Mutations in a minibinder against a scorpion choline O-acetyltransferase-like protein

The starting design was a 71-residue minibinder docked along an exposed strand of a choline O-acetyltransferase-like protein from Centruroides. All structures and outcomes here were computed, and none was measured in an experiment.

Target sequence: MVDSLELNVFNFNDYGKEFLEKQRICLDVFIQLCLQLTYFRMHGKMTATYENAALRKFRFGRIDNSRASSQEALEFSKSMLDPSLSQTEKWDKFQKAVKKQTEILLYTINGEGPDNHLLCLKEMADLHGLEEPALYRTDYYKEFMKFRLATSQLPTTYDIVVGYGPAVPDGYGCSYNPLQDRILFCISSFKNDTSTDSEKFAQNLQVSLMELKELCESAKTAVSTSLPTKAAVKVEAKKIKLIE

Starting binder: PKEIDPEVGGDNVRVIWIKSEKDGREFLVEIRDEDGEIVFIIAIILNSKIKDEEVIEILKEVLKHLLGVSD

A model of the two together, with the target as the first chain:
């Protein structure tokens, strides 16, 4: 496992937290959609995305933040790859994806996401020696639980990079540390999986980040209040208290 | 390379300080299951301007976040 792991440190220097705050877009929501777009660009499909505290599964198999793959994110991703659509049309799709991703984040923060409930039922069956419910053996559920994007925002303002492996053999791990004027990424994949490529992922991520910057600038949304940045600030404030 | 005790994660977490030849501080974190098999690897790279006394505290904060351990 260790020998097959590839880590690609990617320093994105064009913009960082300051730009996103001026757009009034939650930093975490923006980067999550950008990672999903990047995956879609490379693989032609959306995938289950695991967000935040990716390692808590080792204690109880818990998934703190998950499910960034929505129909709105798919439509947004398709629109960005469609040269026949105007920037206005792409902006509309983007705004809908941002709204949905923000709702997913809020559900997860409140513990209302379906993944924690499903995991709890599975753990209780195992603990009591009961046969695993049939849902967990379906191809749909197995695909639903393949987190090919395992992501985490770092809880610090220090200039540090953290890298960790993918959650599944054919997945990517992605950490991000948003600083004031840049974003530090570490993209991982397994070398022995020919369907993934961490270097290509980083290259496509740069393209996606620049395209989204251009999209935001073309919409002239710097003073818009249509995006709910306050909900994301509550999450960030909790992390800051832990750093104190 | 030197093993350090981050005081986080108990017996299942092993932290190895992998010092680069000249700059920076690199750490490898091995997470093992009950059978002693490595189930997860974390690489942590700190800026060289961070003082040695700050390194341990930063590692603890990062590991607590990644492992979901609260004080």
């Amino acid at each position: 496992m260790v020998d097959s792991l590839e880590l690609n440190v990617f320093n994105f220097n064009d913009y960082g937290k300051e730009f996103l705050e001026k757009q009034r877009i939650c930093l975490d929501v923006f980067i999550q959609l950008c990672l999903q777009l990047t995956y879609f660009r490379m693989h032609g499909k959306m995938t289950a995305t695991y967000e935040n505290a990716a390692l808590r599964k080792f204690r109880f198999g818990r998934i703190d933040n998950s499910r960034a793959s929505s129909q709105e994110a798919l439509e947004f991703s398709k629109s960005m790859l469609d040269p026949s659509l105007s920037q206005t049309e792409k902006w509309d799709k983007f705004q809908k994806a941002v709204k949905k991703q923000t709702e997913i984040l809020l559900y997860t923060i409140n513990g209302e996401g379906p993944d924690n409930h499903l995991l709890c039922l599975k753990e209780m069956a195992d603990l009591h020696g009961l046969e695993e419910p049939a849902l967990y053996r379906t191809d749909y559920y197995k695909e639903f639980m393949k987190f090919r994007l395992a992501t985490s925002q770092l809880p610090t303002t220090y200039d540090i990079v953290v890298g960790y492996g993918p959650a599944v053999p054919d997945g990517y791990g992605c950490s991000y540390n948003p600083l004031q004027d840049r974003i530090l990424f570490c993209i991982s994949s397994f070398k022995n999986d020919t369907s993934t490529d961490s270097e290509k992922f980083a290259q496509n991520l740069q393209v996606s980040l620049m395209e989204l910057k251009e999209l935001c600038e073309s919409a002239k949304t710097a003073v818009s209040t249509s995006l709910p940045t306050k909900a994301a600030v509550k999450v960030e404030a909790k992390k800051i208290k832990l750093i104190e | 390379p030197k093993e350090i005790d981050p005081e986080v994660g108990g017996d299942n977490v092993r932290v190895i300080w992998i010092k680069s030849e000249k700059d920076g501080r690199e750490f490898l974190v091995e997470i093992r299951d009950e059978d002693g098999e490595i189930v997860f690897i974390i690489a942590i790279i700190l800026n060289s301007k961070i003082k040695d006394e700050e390194v341990i505290e930063i590692l603890k904060e990062v590991l607590k976040h990644l492992l979901g351990v609260s004080d």

The binder's third strand paired with the target's, with backbone hydrogen bonds from A43 to target G163 and from I45 to target V161. Binder F40, I42 and L66 gathered around L55 in a target helix, while binder I50, I58 and H65 met the loop carrying target P155 and Y158. Each mutant was compared with the parent sequence, meaning the best design up to that point.

1. The first mutant was I45->F + G68->S. I45 made its backbone bond to target V161, and loop residue G68 grazed target R56. Predicted affinity was essentially unchanged, and the parent was kept. F45 preserved the bond and added packing against target V9 and V161, while S68 had no lasting contact. The strand apparently had room for a ring here.

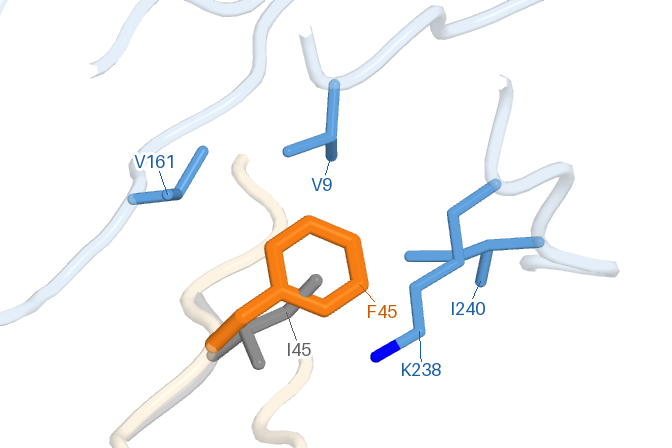
I45->F near target V9 and V161, with the old side chain in gray, the new one in orange and target residues in blue. Here and below, any dashes link polar atoms that lie close in one sampled model; only those that persist from model to model count as bonds in the text.

2. In I42->S + L67->I, strand residue I42 had rested on target L55, and helix residue L67 had brushed target L55 and R56. The pair was predicted to be very harmful and was dropped. No reliable bound arrangement emerged. Serine may have stripped nonpolar cover from target L55, although a β-branched isoleucine could also have strained the binder's helix.

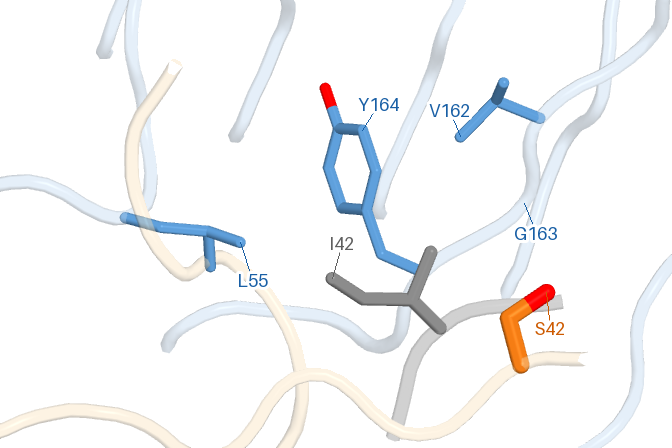
I42->S overlaid on the parent pose, near target L55, V162 and Y164.

3. H65->V replaced a helix residue that hydrogen-bonded to the backbone of target Q153 and lay against target P155. It was predicted to be harmless, but brought no gain and was not retained. Valine kept only the proline contact. As the binder shifted, E61 bonded to target Y158, V62 met target I160, and L66 replaced I44 against target V162, possibly offsetting the lost bond.

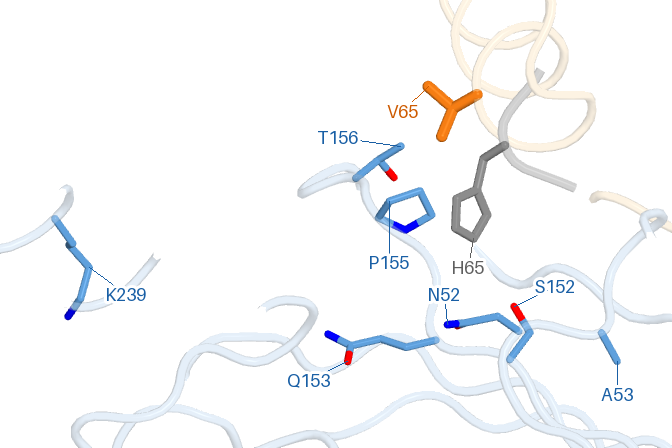
H65->V beside target Q153 and P155.

4. L46->I altered a third-strand residue in contact with target I160. Predicted affinity increased, and this mutant became the parent sequence. I46 touched the same residue, so the contacts did not explain the gain. The preference of β-branched side chains for strands may have contributed.

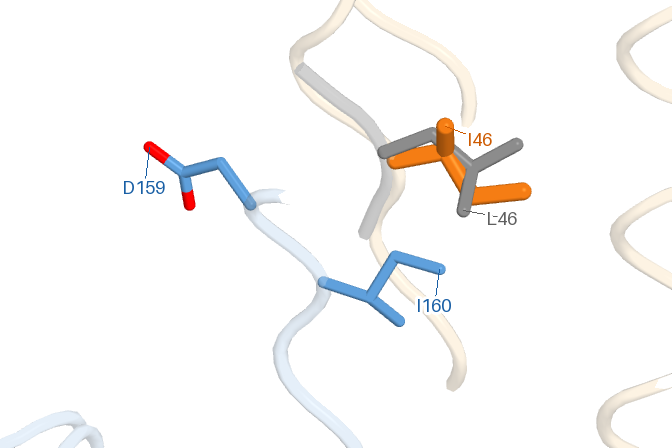
L46->I beside target D159 and I160.

5. I58->H + V69->A changed a helix residue lying against target Y158 and a loop residue with no persistent contact. The mutant underperformed in silico and was discarded. H58 bonded to the backbone of target P155 and touched target I160, while A69 stayed free. The binder moved toward target V2 and L7, losing the packing of F40 on target L55 and I46 on target I160, and the bond from N47 to target D159. The new hydrogen bond probably did not repay these losses.

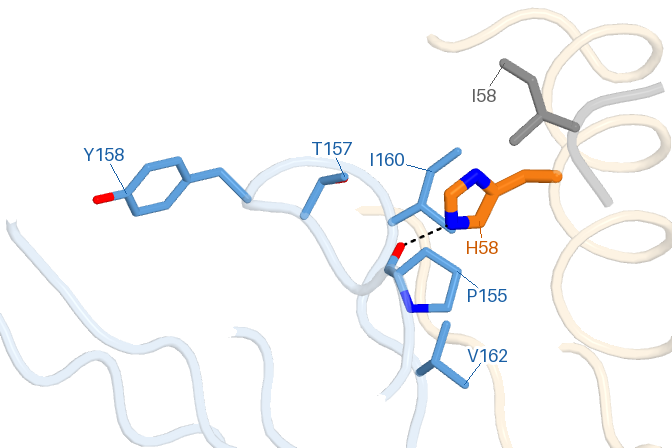
I58->H among target P155, Y158 and I160.

6. Next came I38->Y + V39->K + N47->D. Loop residue I38 had touched target M1, strand residue V39 had touched target F58, and N47 had packed against target D159 with both backbone and side-chain hydrogen bonds. The combination was expected to reduce affinity sharply, so the parent stood. The model could not place this binder with confidence. An aspartate facing target D159 and a lysine at a nonpolar contact were both plausible causes, but neither was tested alone.

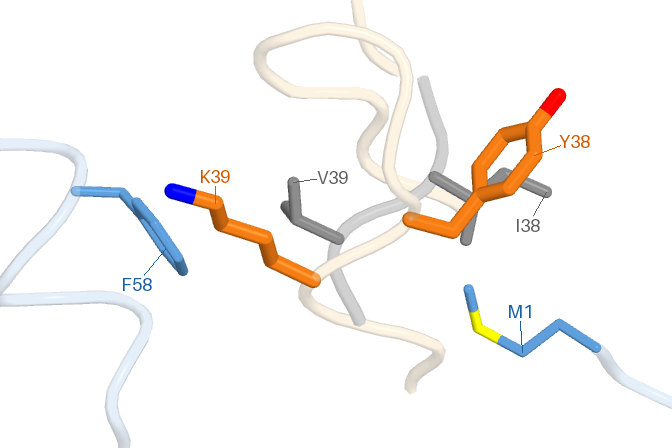
V39->K and I38->Y overlaid on the parent pose, near target M1 and F58.

7. S70->M changed a residue near the binder's C terminus that had no regular partner on the target. Predicted affinity stayed about level, and the mutation was not adopted. Although the pose moved, methionine found no partner either, suggesting that this position lay outside the interface.

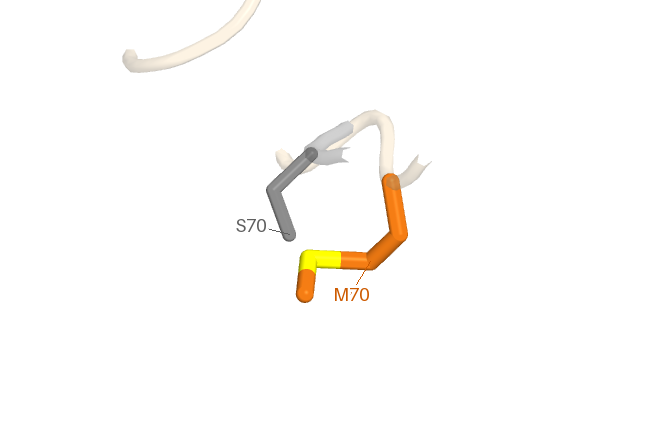
S70->M, with no target residue close enough to be drawn.

8. G24->W placed a large side chain on the second strand, where glycine had made no consistent contact. It was predicted to stabilize the complex and was carried forward. W24 packed against target V9 and L184. In the adjusted pose, binder I42 also reached target V162, and I45 reached target V9 and V161. The indole likely covered a hydrophobic patch that had been left open.

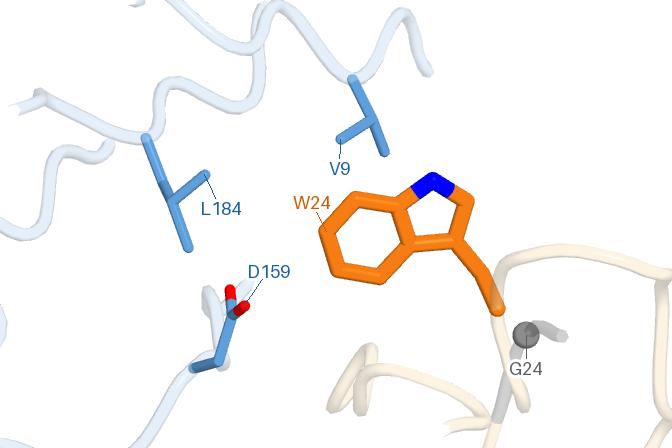
G24->W near target V9, D159 and L184, with the old binder overlaid on the new pose.

9. I58->N changed the helix residue that now lay against both target Y158 and I160. Predicted affinity decreased steeply, and the parent was retained. N58 still touched both residues, but binder I42 lost target V162. A short polar amide was probably a poor cover for these largely nonpolar side chains.

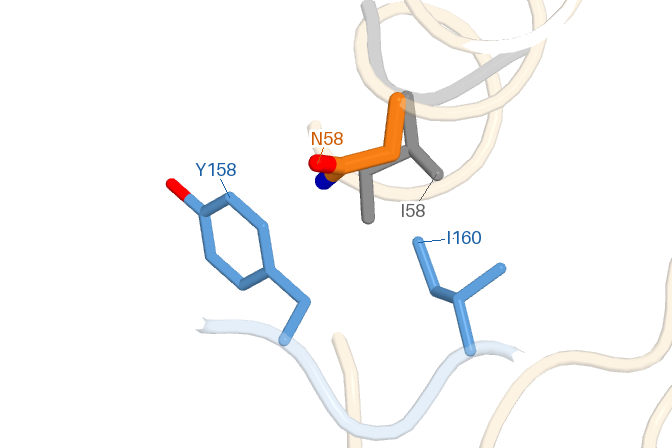
I58->N beside target Y158 and I160.

10. W24->R + I46->R + E61->Y altered the contacts of W24 with target V9 and L184 and of I46 with target I160, along with a helix residue that skimmed target Y158. The mutant underperformed badly in silico and was set aside. It yielded no dependable docked structure. Placing charges at two hydrophobic contacts was the likely cause, although the three effects could not be separated.

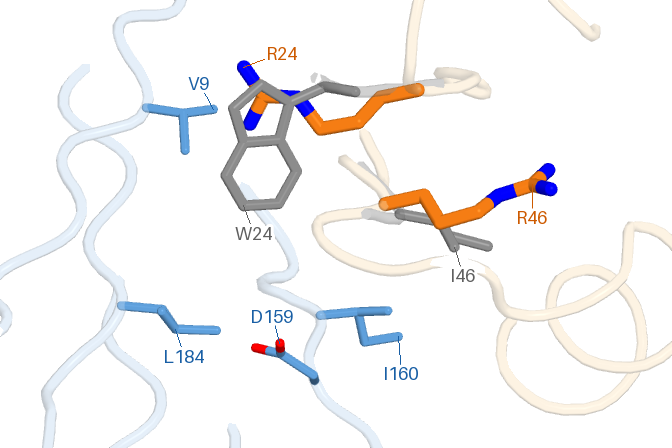
W24->R and I46->R near target V9, I160 and L184.

11. N47->H replaced the strand residue that packed against target D159 and bonded to it through both backbone and side chain. The mutation was predicted to be neutral, leaving the parent in place. H47 kept the packing and the backbone bond but lost the side-chain bond. After a shift in pose, binder K49 formed a salt bridge with target D159 while also approaching the like-charged target R182. These changes may have roughly cancelled.

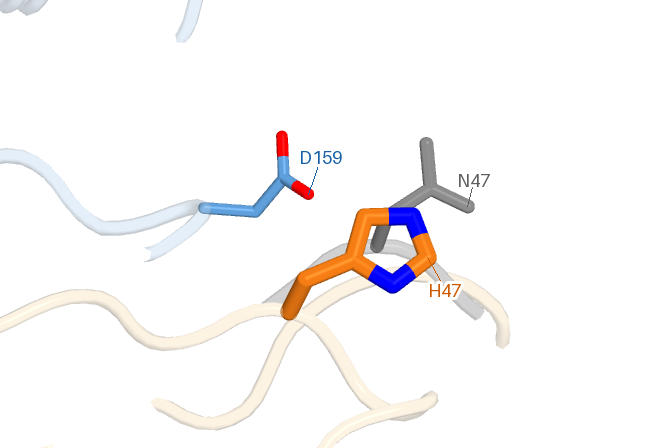
N47->H beside target D159.

12. I42->F + I45->F changed two third-strand residues. I42 had packed against target V162, and I45 against target V9 and V161. The pair was expected to enhance affinity and became the new parent. F45 kept its backbone bond and spanned target L7, V9, V161 and C186, whereas F42 only brushed target V162, G163 and Y164. The wider reach of F45 offered a possible explanation, but it was not isolated, and mutant 1 had carried it in an earlier background without predicted benefit.

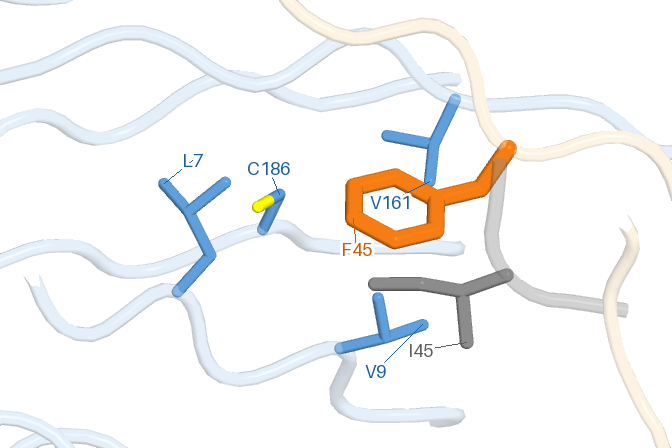
I45->F among target L7, V9, V161 and C186.

13. In A43->Y + F45->I, A43 had supplied the backbone bond to target G163, and F45 had covered target L7, V9, V161 and C186. Predicted affinity hardly moved, and the parent was kept. Both backbone bonds survived. I45 gave up target L7 and C186, Y43 picked up target L7 and G163, and binder E61 lost a hydrogen bond to target Y158. One ring may have compensated for the other.

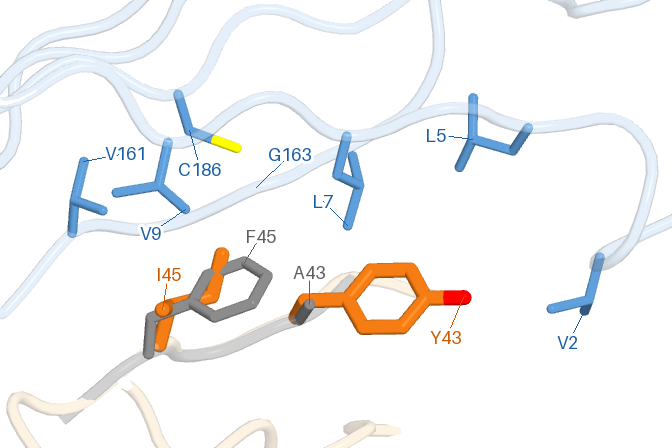
F45->I and A43->Y near target L7, V9, V161, G163 and C186.

14. F40->E changed a third-strand residue that rested on target L55. It was predicted to destabilize the complex severely and was rejected. No trustworthy pose was obtained. Exchanging an aromatic ring for a carboxylate probably removed hydrophobic packing and left a charge against the leucine.

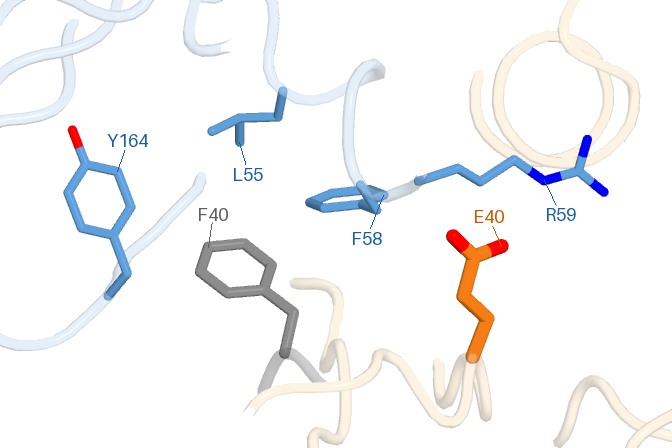
F40->E overlaid on the parent pose, near target L55, F58 and Y164.

15. D23->G + N47->S + I58->R combined a loop position lacking stable contacts with the residue bonded to target D159 and the residue lying against target Y158 and I160. The mutant outperformed the parent in silico and replaced it. G23 remained uninvolved, S47 kept its packing and backbone bond without the side-chain bond, and R58 retained both partners. Binder W24 gained target D159, I50 gained target I160 and H65 gained target P155, while E61 lost its bond to target Y158. Arginine's long aliphatic stem may pack where the shorter asparagine and histidine fared poorly, but no single mutation could be credited.

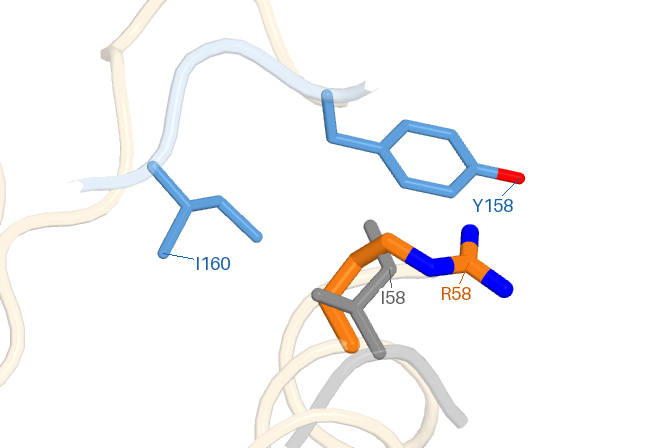
I58->R beside target Y158 and I160.

Mutant 15 was the best design overall, with a confidently modelled interface and a predicted affinity far above that of the start. It carried D23->G + G24->W + I42->F + I45->F + L46->I + N47->S + I58->R.

Final binder: PKEIDPEVGGDNVRVIWIKSEKGWREFLVEIRDEDGEIVFIFAIFISSKIKDEEVIERLKEVLKHLLGVSD

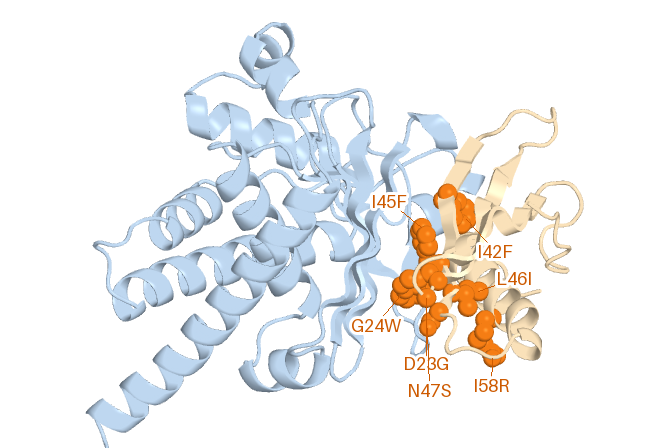
The final complex, with the target in pale blue, the binder in pale orange and side chains that differ from the start as orange spheres.

The predictions favored a binder strand paired through its backbone with target D159, V161 and G163, using positions 47, 45 and 43, with hydrophobic cover on both faces. On one face, target L7, V9, C186 and L184 suited tryptophan at binder position 24 and an aromatic ring at 45, or possibly at 43 instead. On the other, target I160 and Y158 suited isoleucine at 46 and a side chain with substantial aliphatic character at 58, while target V162 accepted isoleucine or phenylalanine at 42. The target helix bearing A54, L55 and F58 favored phenylalanine at 40, with binder L66 and L67 alongside. Side-chain hydrogen bonds at binder positions 47 and 65 appeared dispensable, and position 70 mattered little. The predictions argued most directly against glutamate at 40 and asparagine at 58. On the weaker evidence of combined mutations, they also disfavored serine at 42, histidine at 58, positive charges at 24, 39 and 46, and an acid facing target D159.